An aspartate stood out on the helical face of the target, a negative charge lodged among leucines, an isoleucine, a valine and a methionine. The target was a DUF6455 domain-containing protein from Roseobacteraceae, or possibly one domain of it, and the binder was a nanobody of 122 residues.

Target sequence: MHDLDKLKRHAALFDEMAQLQDVDLEQAMLDGHLSIPDLDDAVLRCANCKEPRACAVWQAQQSVPVIQPPAYCQNQELFTELKEG

Starting nanobody: QVQLVETGGGLVQAGGSLRLSCAASGNIDDFLHVGWYRQAPGKQRELVAAILITDIRAYADSVQGRFTISRDNAKNAVYLQMNSLTPEDTAVYFCNAAQVLGLGSSDEDNYWGQGTQVTVSS

The two are predicted to dock like this:
């Protein structure tokens, strides 16, 4: 069963989490640091996250670039890799 | 099952343009990405361009600035505008789409068209 609205909601949460960390996903792809399978997997990992409401609330409370996502984020490792280049 | 059909290939002079079209027979709204790969004789299939579910557009270095990917969700179609073509662009171009098998799954299913030949003569 597919839930397009859920998939798109999590894609948006993933994108905003990257922006909060000053990770430019488009540039990472242009630089070869983020592949299409990597981004597909990241969105799927986010779609399996059990804390989307907490994530959205947390994101809305941030006013400065953040060092790392909350501990429950399924994409911690990916963001670490993208920030290290 | 989703079927992808490419059209628009052909023979074109260097410096010319072509527009490829990919029509999907199924609903592609839930695809993680849709796009184009190409394979030249004796080479591995390589990415050309894709539109991801985040609306990011990815391009291979070799086509950046010359090719533009777009899609029309109402027509269930994906397009590749290819400008400033060179002989190095000669290849079979394949439409590709990746569909989520299920939101509880970490796997995806990939669909490929039959390919359309693009030949750029000098």
């Amino acid at each position: 069963m597919h839930d397009l609205d859920k998939l798109k909601r999590h894609a948006a949460l993933f994108d905003e989490m990257a922006q909060l960390q000053d990770v430019d996903l488009e540039q990472a792809m242009l630089d070869g640091h983020l592949s299409i399978p990597d981004l597909d997997d990241a969105v799927l990992r986010c779609a399996n996250c059990k804390e989307p409401r907490a994530c959205a609330v947390w994101q809305a409370q941030q006013s400065v670039p953040v060092i790392q996502p909350p501990a429950y984020c399924q994409n911690q490792e990916l963001f670490t890799e993208l920030k290290e280049g | 099952q989703v079927q992808l059909v490419e059209t628009g290939g052909g023979l074109v002079q260097a410096g010319g343009s072509l527009r490829l079209s990919c029509a999907a027979s199924g609903n592609i709204d839930d695809f993680l990405h849709v796009g184009w790969y190409r394979q030249a004789p004796g080479k591995q299939r390589e990415l050309v361009a894709a539109i991801l579910i985040t609306d990011i557009r990815a391009y291979a270095d070799s086509v950046q600035g010359r090719f533009t990917i777009s899609r029309d969700n109402a027509k269930n179609a994906v397009y590749l505008q290819m400008n400033s073509l060179t002989p190095e662009d000669t290849a079979v171009y394949f439409c590709n789409a990746a569909q989520v098998l299920g939101l509880g799954s970490s796997d995806e299913d990939n669909y490929w068209g039959q390919g359309t030949q693009v030949t750029v003569s000098s």

Every structure here was computed, and each change in binding reflects how a prediction scored the interface, not a measurement. Numbering runs sequentially along each chain, without an antibody scheme.

That aspartate, the target's D40, began in a hydrogen bond with H33 of the binder's CDR1. CDR2 covered a largely nonpolar stretch around the target's M29, I36 and L39, while CDR3 reached its L7 and L44. Each trial was compared with the template, the best design up to that point, and all substitutions were in the binder.

Trial 1 paired L32M in CDR1 with D107G in CDR3. The leucine had rested on the target's L7, D40 and L44, and the aspartate had grazed L44. The variant came out level in the prediction and was not kept. Methionine held only L7 and glycine made no steady contact, which suggested some tolerance at these positions.

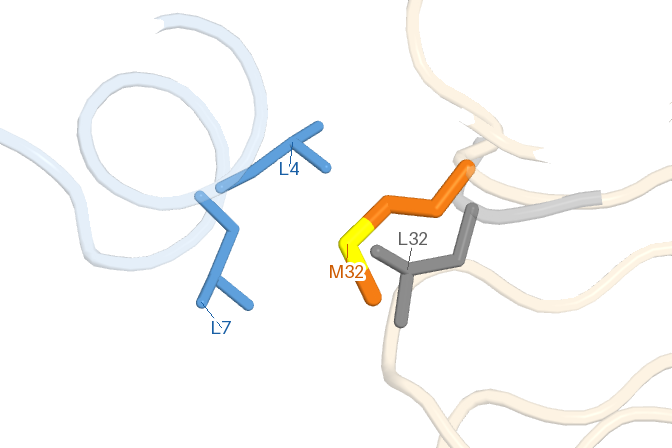
L32M beside target L4 and L7, with the old binder laid onto the new pose, the old side chain gray, the new one orange and target residues blue. The close-ups each come from a single predicted structure, whose polar contacts are dashed; a bond that most other predictions lack is treated as absent in the text.

Trial 2 combined L52P and T54Y in CDR2 with S105T in CDR3. L52 had packed against the target's M29, I36 and L39, T54 had met A11, and S105 had brushed L44 and N48. The variant underperformed in silico and could not be placed with confidence. Proline may have distorted the loop or tyrosine crowded A11, but the effects could not be separated.

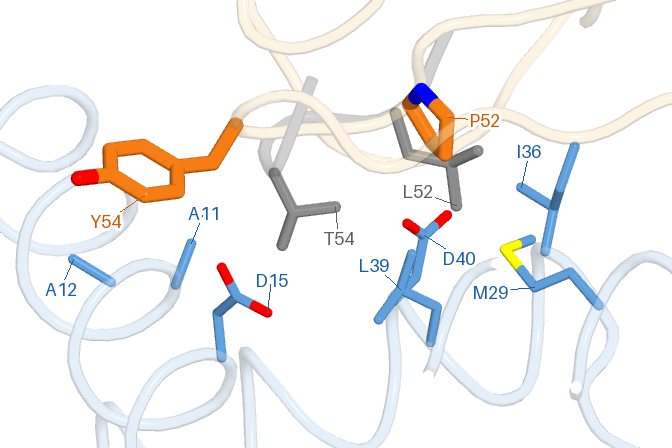
L52P and T54Y with target A11, M29, I36 and L39.

Trial 3 made L52D, at the same nonpolar patch, and L101Y, at a CDR3 position without steady contact. It was far inferior by the score, and no reliable pose emerged. The cost of burying a carboxylate among hydrophobic side chains was a plausible cause, though the tyrosine could have contributed.

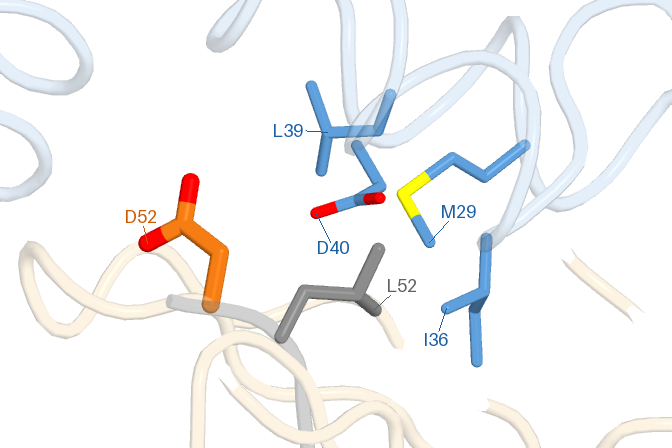
L52D with target M29, I36, L39 and D40.

Trial 4 tested A58L alone, where a CDR2 alanine had touched the target's M29. The substitution was predicted to strengthen binding and entered the template. Leucine kept M29 and reached the target's L30, probably covering nonpolar surface that a methyl group could not. The binder's T54 also gained target L39, although some packing against D3, L7 and L44 was lost.

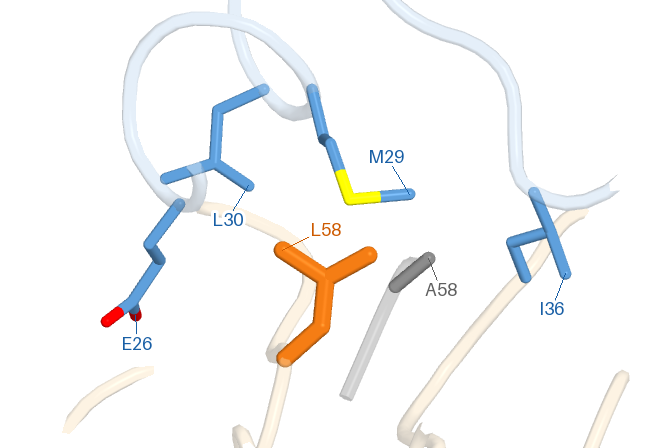
A58L with target E26, M29, L30 and I36.

In trial 5, T54V replaced the hydroxyl of a threonine lying on the target's A11 and L39 with a methyl group. Predicted binding was about unchanged, so the template stood. Valine met A11 and D15 in a shifted pose, and the binder's D29 lost a salt bridge to target K8. Extra hydrophobicity apparently brought no net benefit here.

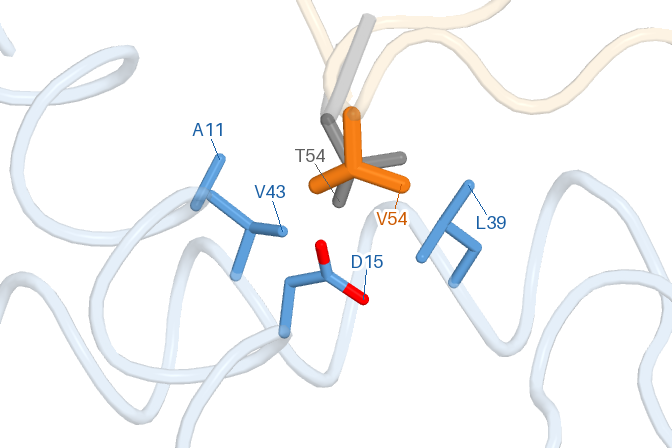
T54V with target A11, D15, L39 and V43.

Trial 6 introduced D30S in CDR1, where the aspartate had only skimmed the target's L4. This variant outperformed the template in silico and replaced it. Serine touched L4 just as lightly, but the target's K8 changed salt bridge partners, from the binder's D29 to its D55. The gain was probably indirect, perhaps from removing negative charge near an acidic target.

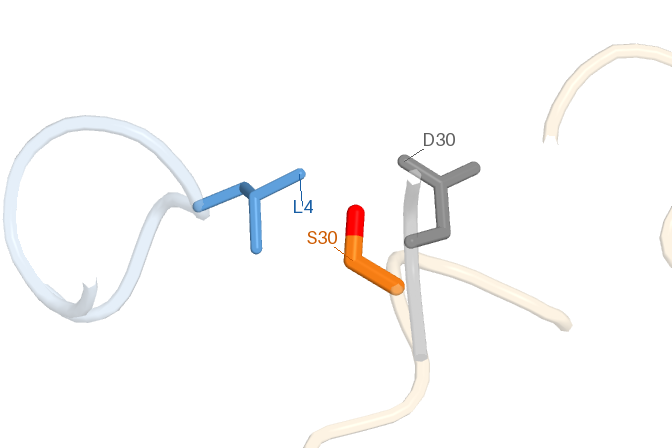
D30S beside target L4.

Trial 7 brought a ring into each loop with L32H, L52Y and V100Y. The old residues had contacted, respectively, the target's D40, its M29, I36 and L39 patch, and, faintly, its L44. The design came out far behind in the prediction, with no dependable pose. Bulky, partly polar rings may have fitted poorly where aliphatic side chains had sat, but none could be singled out.

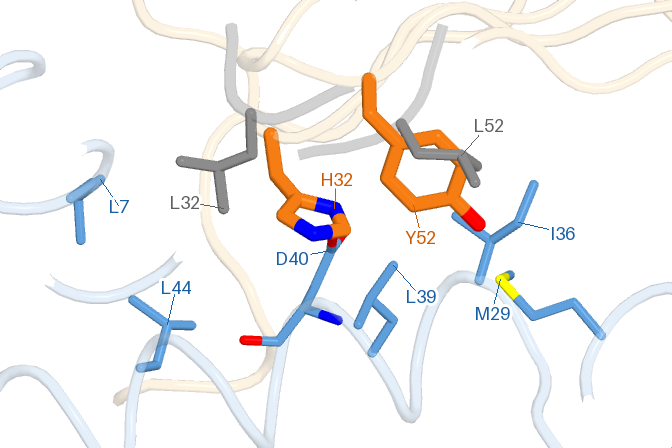
L32H and L52Y near target M29, I36, L39 and D40, with the variant laid onto the earlier design's pose.

Trial 8 reversed a CDR3 charge with E108R. The glutamate had pressed against the target's D40, close to the like charges of both D40 and D41. The substitution was predicted to weaken binding and was dropped. Arginine formed a salt bridge with D41 and packed on L44, so the contacts looked favorable and did not explain the decline.

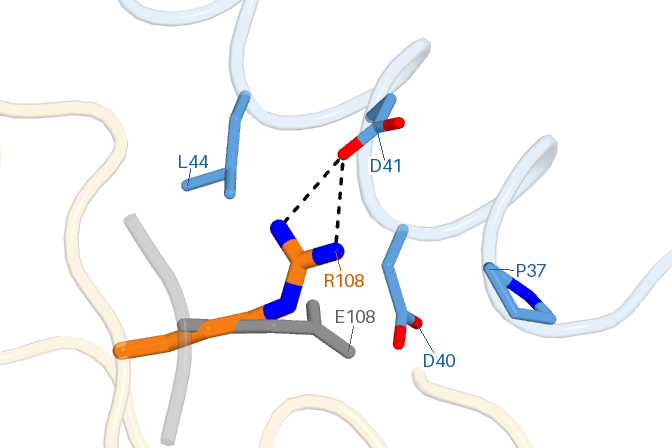
E108R with target P37, D40, D41 and L44.

Trial 9 joined I56T in CDR2, which had leaned on the target's E26, with L103I in CDR3, which had touched its M1. By the score it was roughly equal to the template, which stayed. Threonine kept only a light touch on E26, and isoleucine had no steady partner. As the pose shifted, the binder's L52 left target I36 and L39 while framework Y37 engaged I36, so gains and losses may have cancelled.

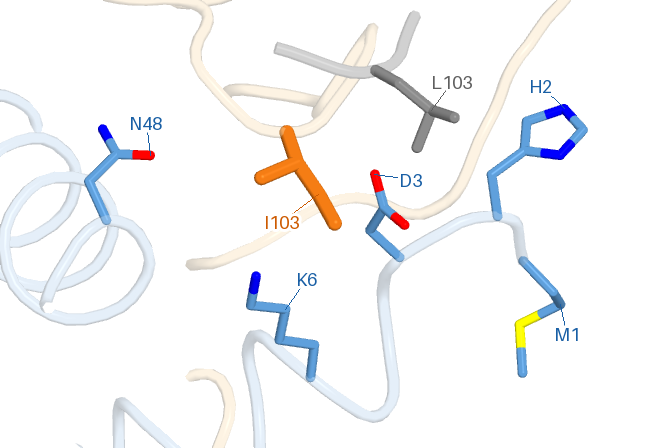
L103I with target M1, D3, K6 and N48.

Trial 10 made D55S in CDR2 and G102S in CDR3. The aspartate had held the salt bridge to the target's K8, and the glycine had lacked a regular partner. The pair underperformed by a wide margin in silico. Neither serine made lasting contact, and the pose moved, taking the binder's I53 off target L39. Leaving K8 without its partner may have mattered, as may restricting the backbone at 102.

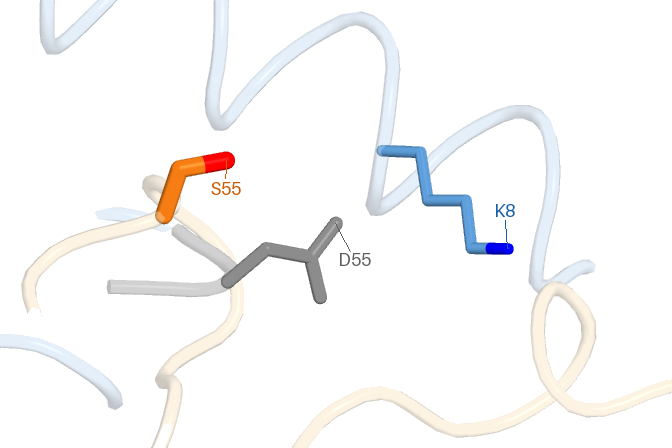
D55S beside target K8.

Trial 11 installed D55W, I56Y and S106W. D55 had paired with the target's K8, I56 had rested on E26, and S106 in CDR3 had made no steady contact. The result was inferior by the score. W55 packed on K8 and A11, Y56 on E26, and W106 on L44 and N48. The added aromatic surface perhaps failed to make up for the lost charge pair.

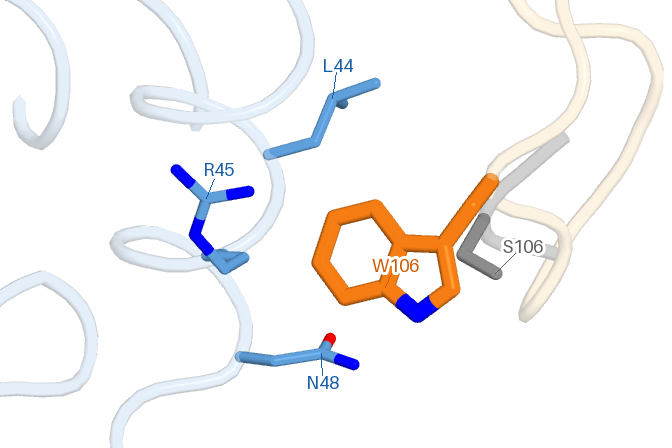
S106W with target L44, R45 and N48.

Trial 12 removed a side chain with L103G, where leucine had touched the target's M1. The variant came out neither ahead nor behind in the prediction and was set aside. Glycine made no steady contact, suggesting that packing on the target's N-terminus was worth little.

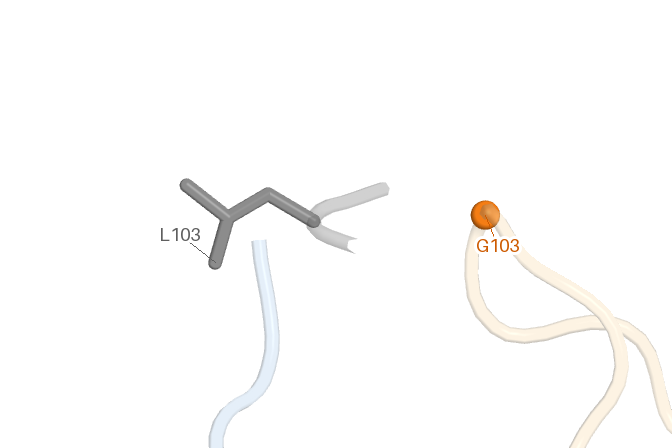
L103G with the old binder laid onto the new pose and no target residue close enough to be drawn.

Trial 13 combined I56T, L103I and E108R, at positions that had contacted the target's E26, M1 and D40, respectively. It was superior by the score, and all three were carried forward. T56 packed on E26 and I103 grazed M1. R108 formed the D41 salt bridge and now also lay against target P37, hydrogen bonding to its backbone. Neither the arginine alone nor the other two together had helped, so the benefit seemed to depend on the combination, possibly through the placement of the arginine.

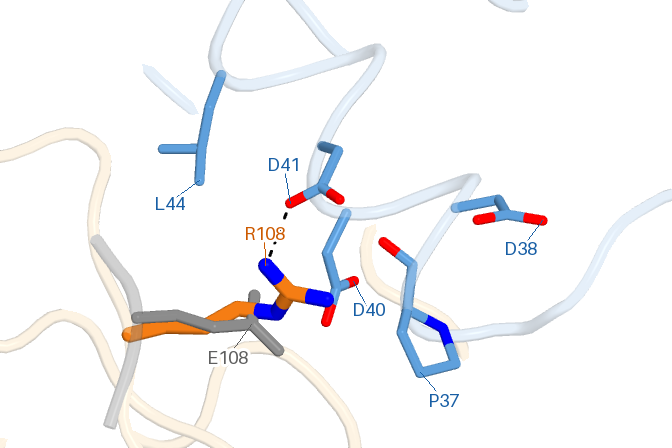
E108R with target P37, D38, D40, D41 and L44.

Trial 14 rewrote consecutive CDR2 residues with L52Y, I53L and T54S. L52 had covered the target's M29, I36 and L39, I53 had packed on L39 and V43 with a backbone hydrogen bond to K8, and T54 had met A11. The variant was predicted to weaken binding greatly, and its placement was uncertain. Tyrosine at 52 was again a suspect, though losing two beta-branched residues could also have reshaped the loop.

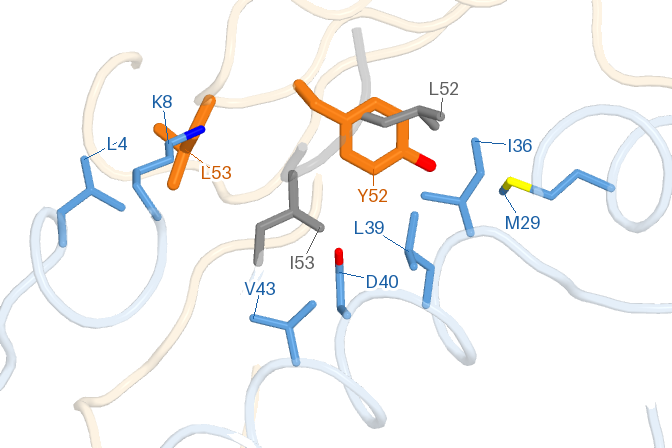
I53L and L52Y near target K8, M29, I36, L39 and V43, with the variant laid onto the earlier design's pose.

Trial 15 made I53E, T56K and I103Q. I53 had sat on the target's L39 and V43 and bonded to K8, T56 had touched E26, and I103 had brushed M1. The design fell far behind in the prediction. K56 gained a salt bridge to E26, but E53 touched only A11 and Q103 had no stable contact. The pose shifted, pulling the binder's H33, L47 and L52 off target I36. A charge at 53 probably suited the nonpolar surface poorly, although it was not tested alone.

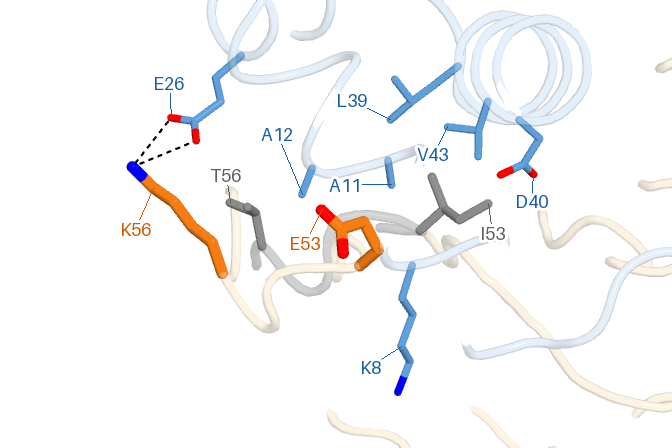
I53E and T56K with target K8, A11, E26, L39 and V43.

Trial 16 brought together L52F, D55G and S105T. The leucine had occupied the target's M29, I36 and L39 patch, the aspartate had paired with K8, and the serine had grazed L44. The variant outperformed in silico and became the template. Phenylalanine kept the whole patch, G55 skimmed E26, and T105 made no steady contact. In the shifted pose, the binder's D29 took back the K8 salt bridge, which may explain why D55 was dispensable this time. A ring without tyrosine's hydroxyl may also have suited the patch, but the credit belonged to the set.

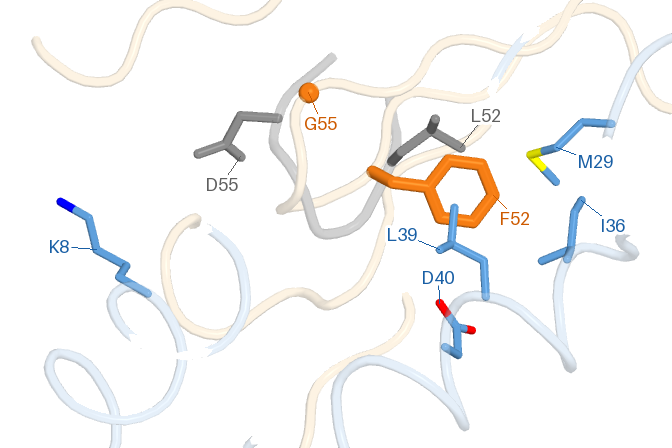
L52F and D55G with target K8, M29, I36, L39 and D40.

Trial 17 changed only the phenylalanine lying on the target's M29, I36 and L39, with F52E. A large weakening of binding was predicted. Glutamate still touched I36 and L39, but lost M29 and placed its charge near D40, while the binder's R57 lost a salt bridge to target E26. This isolated substitution supported the inference that an acid at 52 pays for both burial and repulsion.

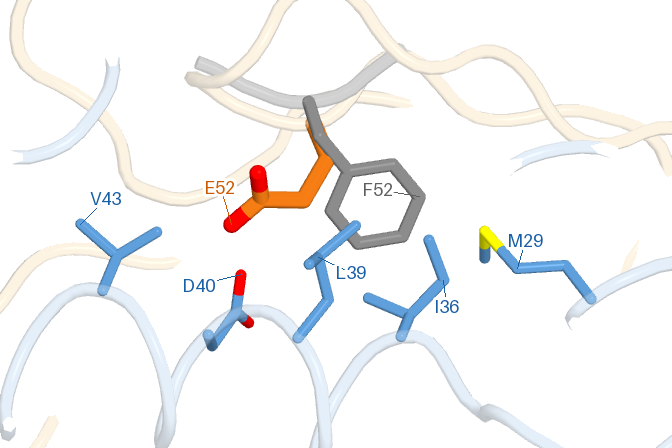
F52E with target M29, I36, L39, D40 and V43.

Trial 18 paired L32H with R57Y in CDR2. The leucine had packed on the target's D40, V43 and L44, and the arginine had held E26 through a salt bridge and a backbone hydrogen bond. The variant was markedly inferior by the score, without a trustworthy pose. Losing the charge pair could have been responsible, as could histidine, which may have been too polar where leucine and methionine were tolerated.

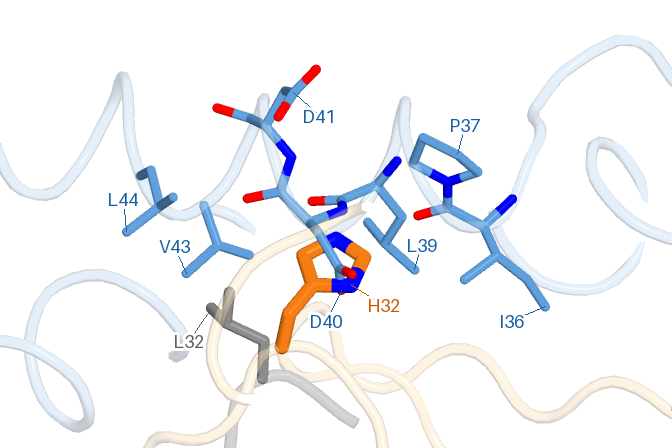
L32H near target D40, V43 and L44, with the variant laid onto the earlier design's pose.

Trial 19 made A98L and S106R in CDR3. The alanine had lightly touched the target's D40, and the serine its L44 and N48. The pair came out ahead in the prediction and was kept. L98 packed against D40, R106 only skimmed L44, R45 and N48, and the binder's R108 gained packing on L44. Better filling beside D40 was a plausible reason, though neither substitution was isolated.

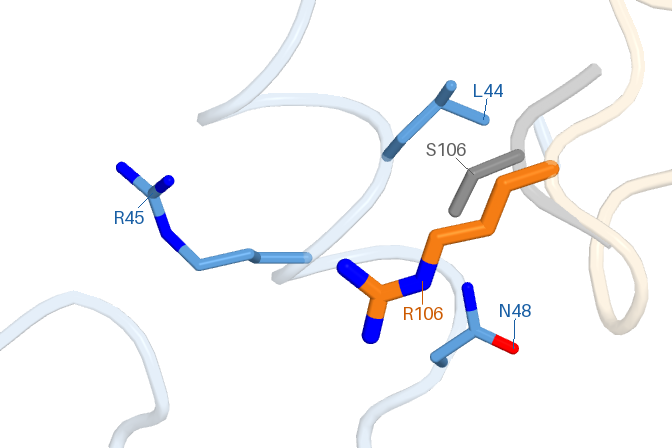
S106R with target L44, R45 and N48.

That variant was the best overall, far superior to the start by the score and with a confidently predicted interface. It carried D30S, L52F, D55G, I56T, A58L, A98L, L103I, S105T, S106R and E108R.

Final nanobody: QVQLVETGGGLVQAGGSLRLSCAASGNIDSFLHVGWYRQAPGKQRELVAAIFITGTRLYADSVQGRFTISRDNAKNAVYLQMNSLTPEDTAVYFCNALQVLGIGTRDRDNYWGQGTQVTVSS

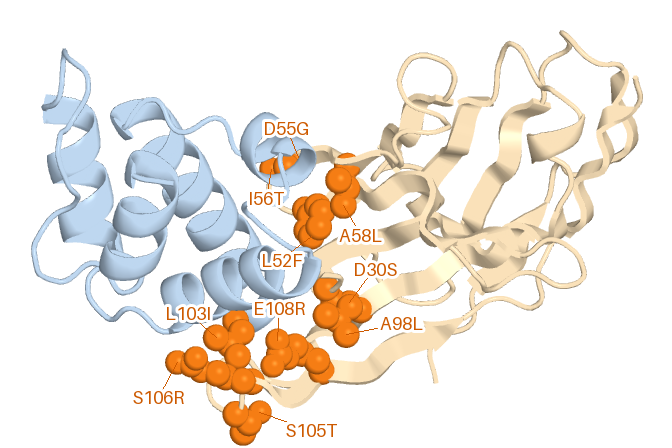
The whole final complex, with the target pale blue, the binder pale orange and side chains that differ from the start as orange spheres.

The predictions favored, above all, nonpolar cover for the target's M29, I36 and L39: phenylalanine or leucine at binder position 52, leucine over alanine at 58, and framework L47 alongside. They also favored designs that kept aliphatic I53, L32 and V100 against the target's L7, V43 and L44. In the best model, target D40 was hydrogen bonded by the binder's H33 and flanked by its L32 and L98. Complementary charges surrounded this core, with binder R57 at target E26, an acid at 29 or 55 for target K8, and R108 at target D41, the last helpful only in company with T56 and I103. Positions 54 and 103 tolerated valine and glycine, respectively.

The clearest thing to avoid was an acid at 52. Proline or tyrosine there, histidine at 32, glutamate at 53 and tyrosine at 57 appeared only in disfavored combinations, so those warnings were less certain. A new salt bridge or a larger ring was not sufficient for better predicted binding, and the favored designs all kept CDR2 seated on the nonpolar patch.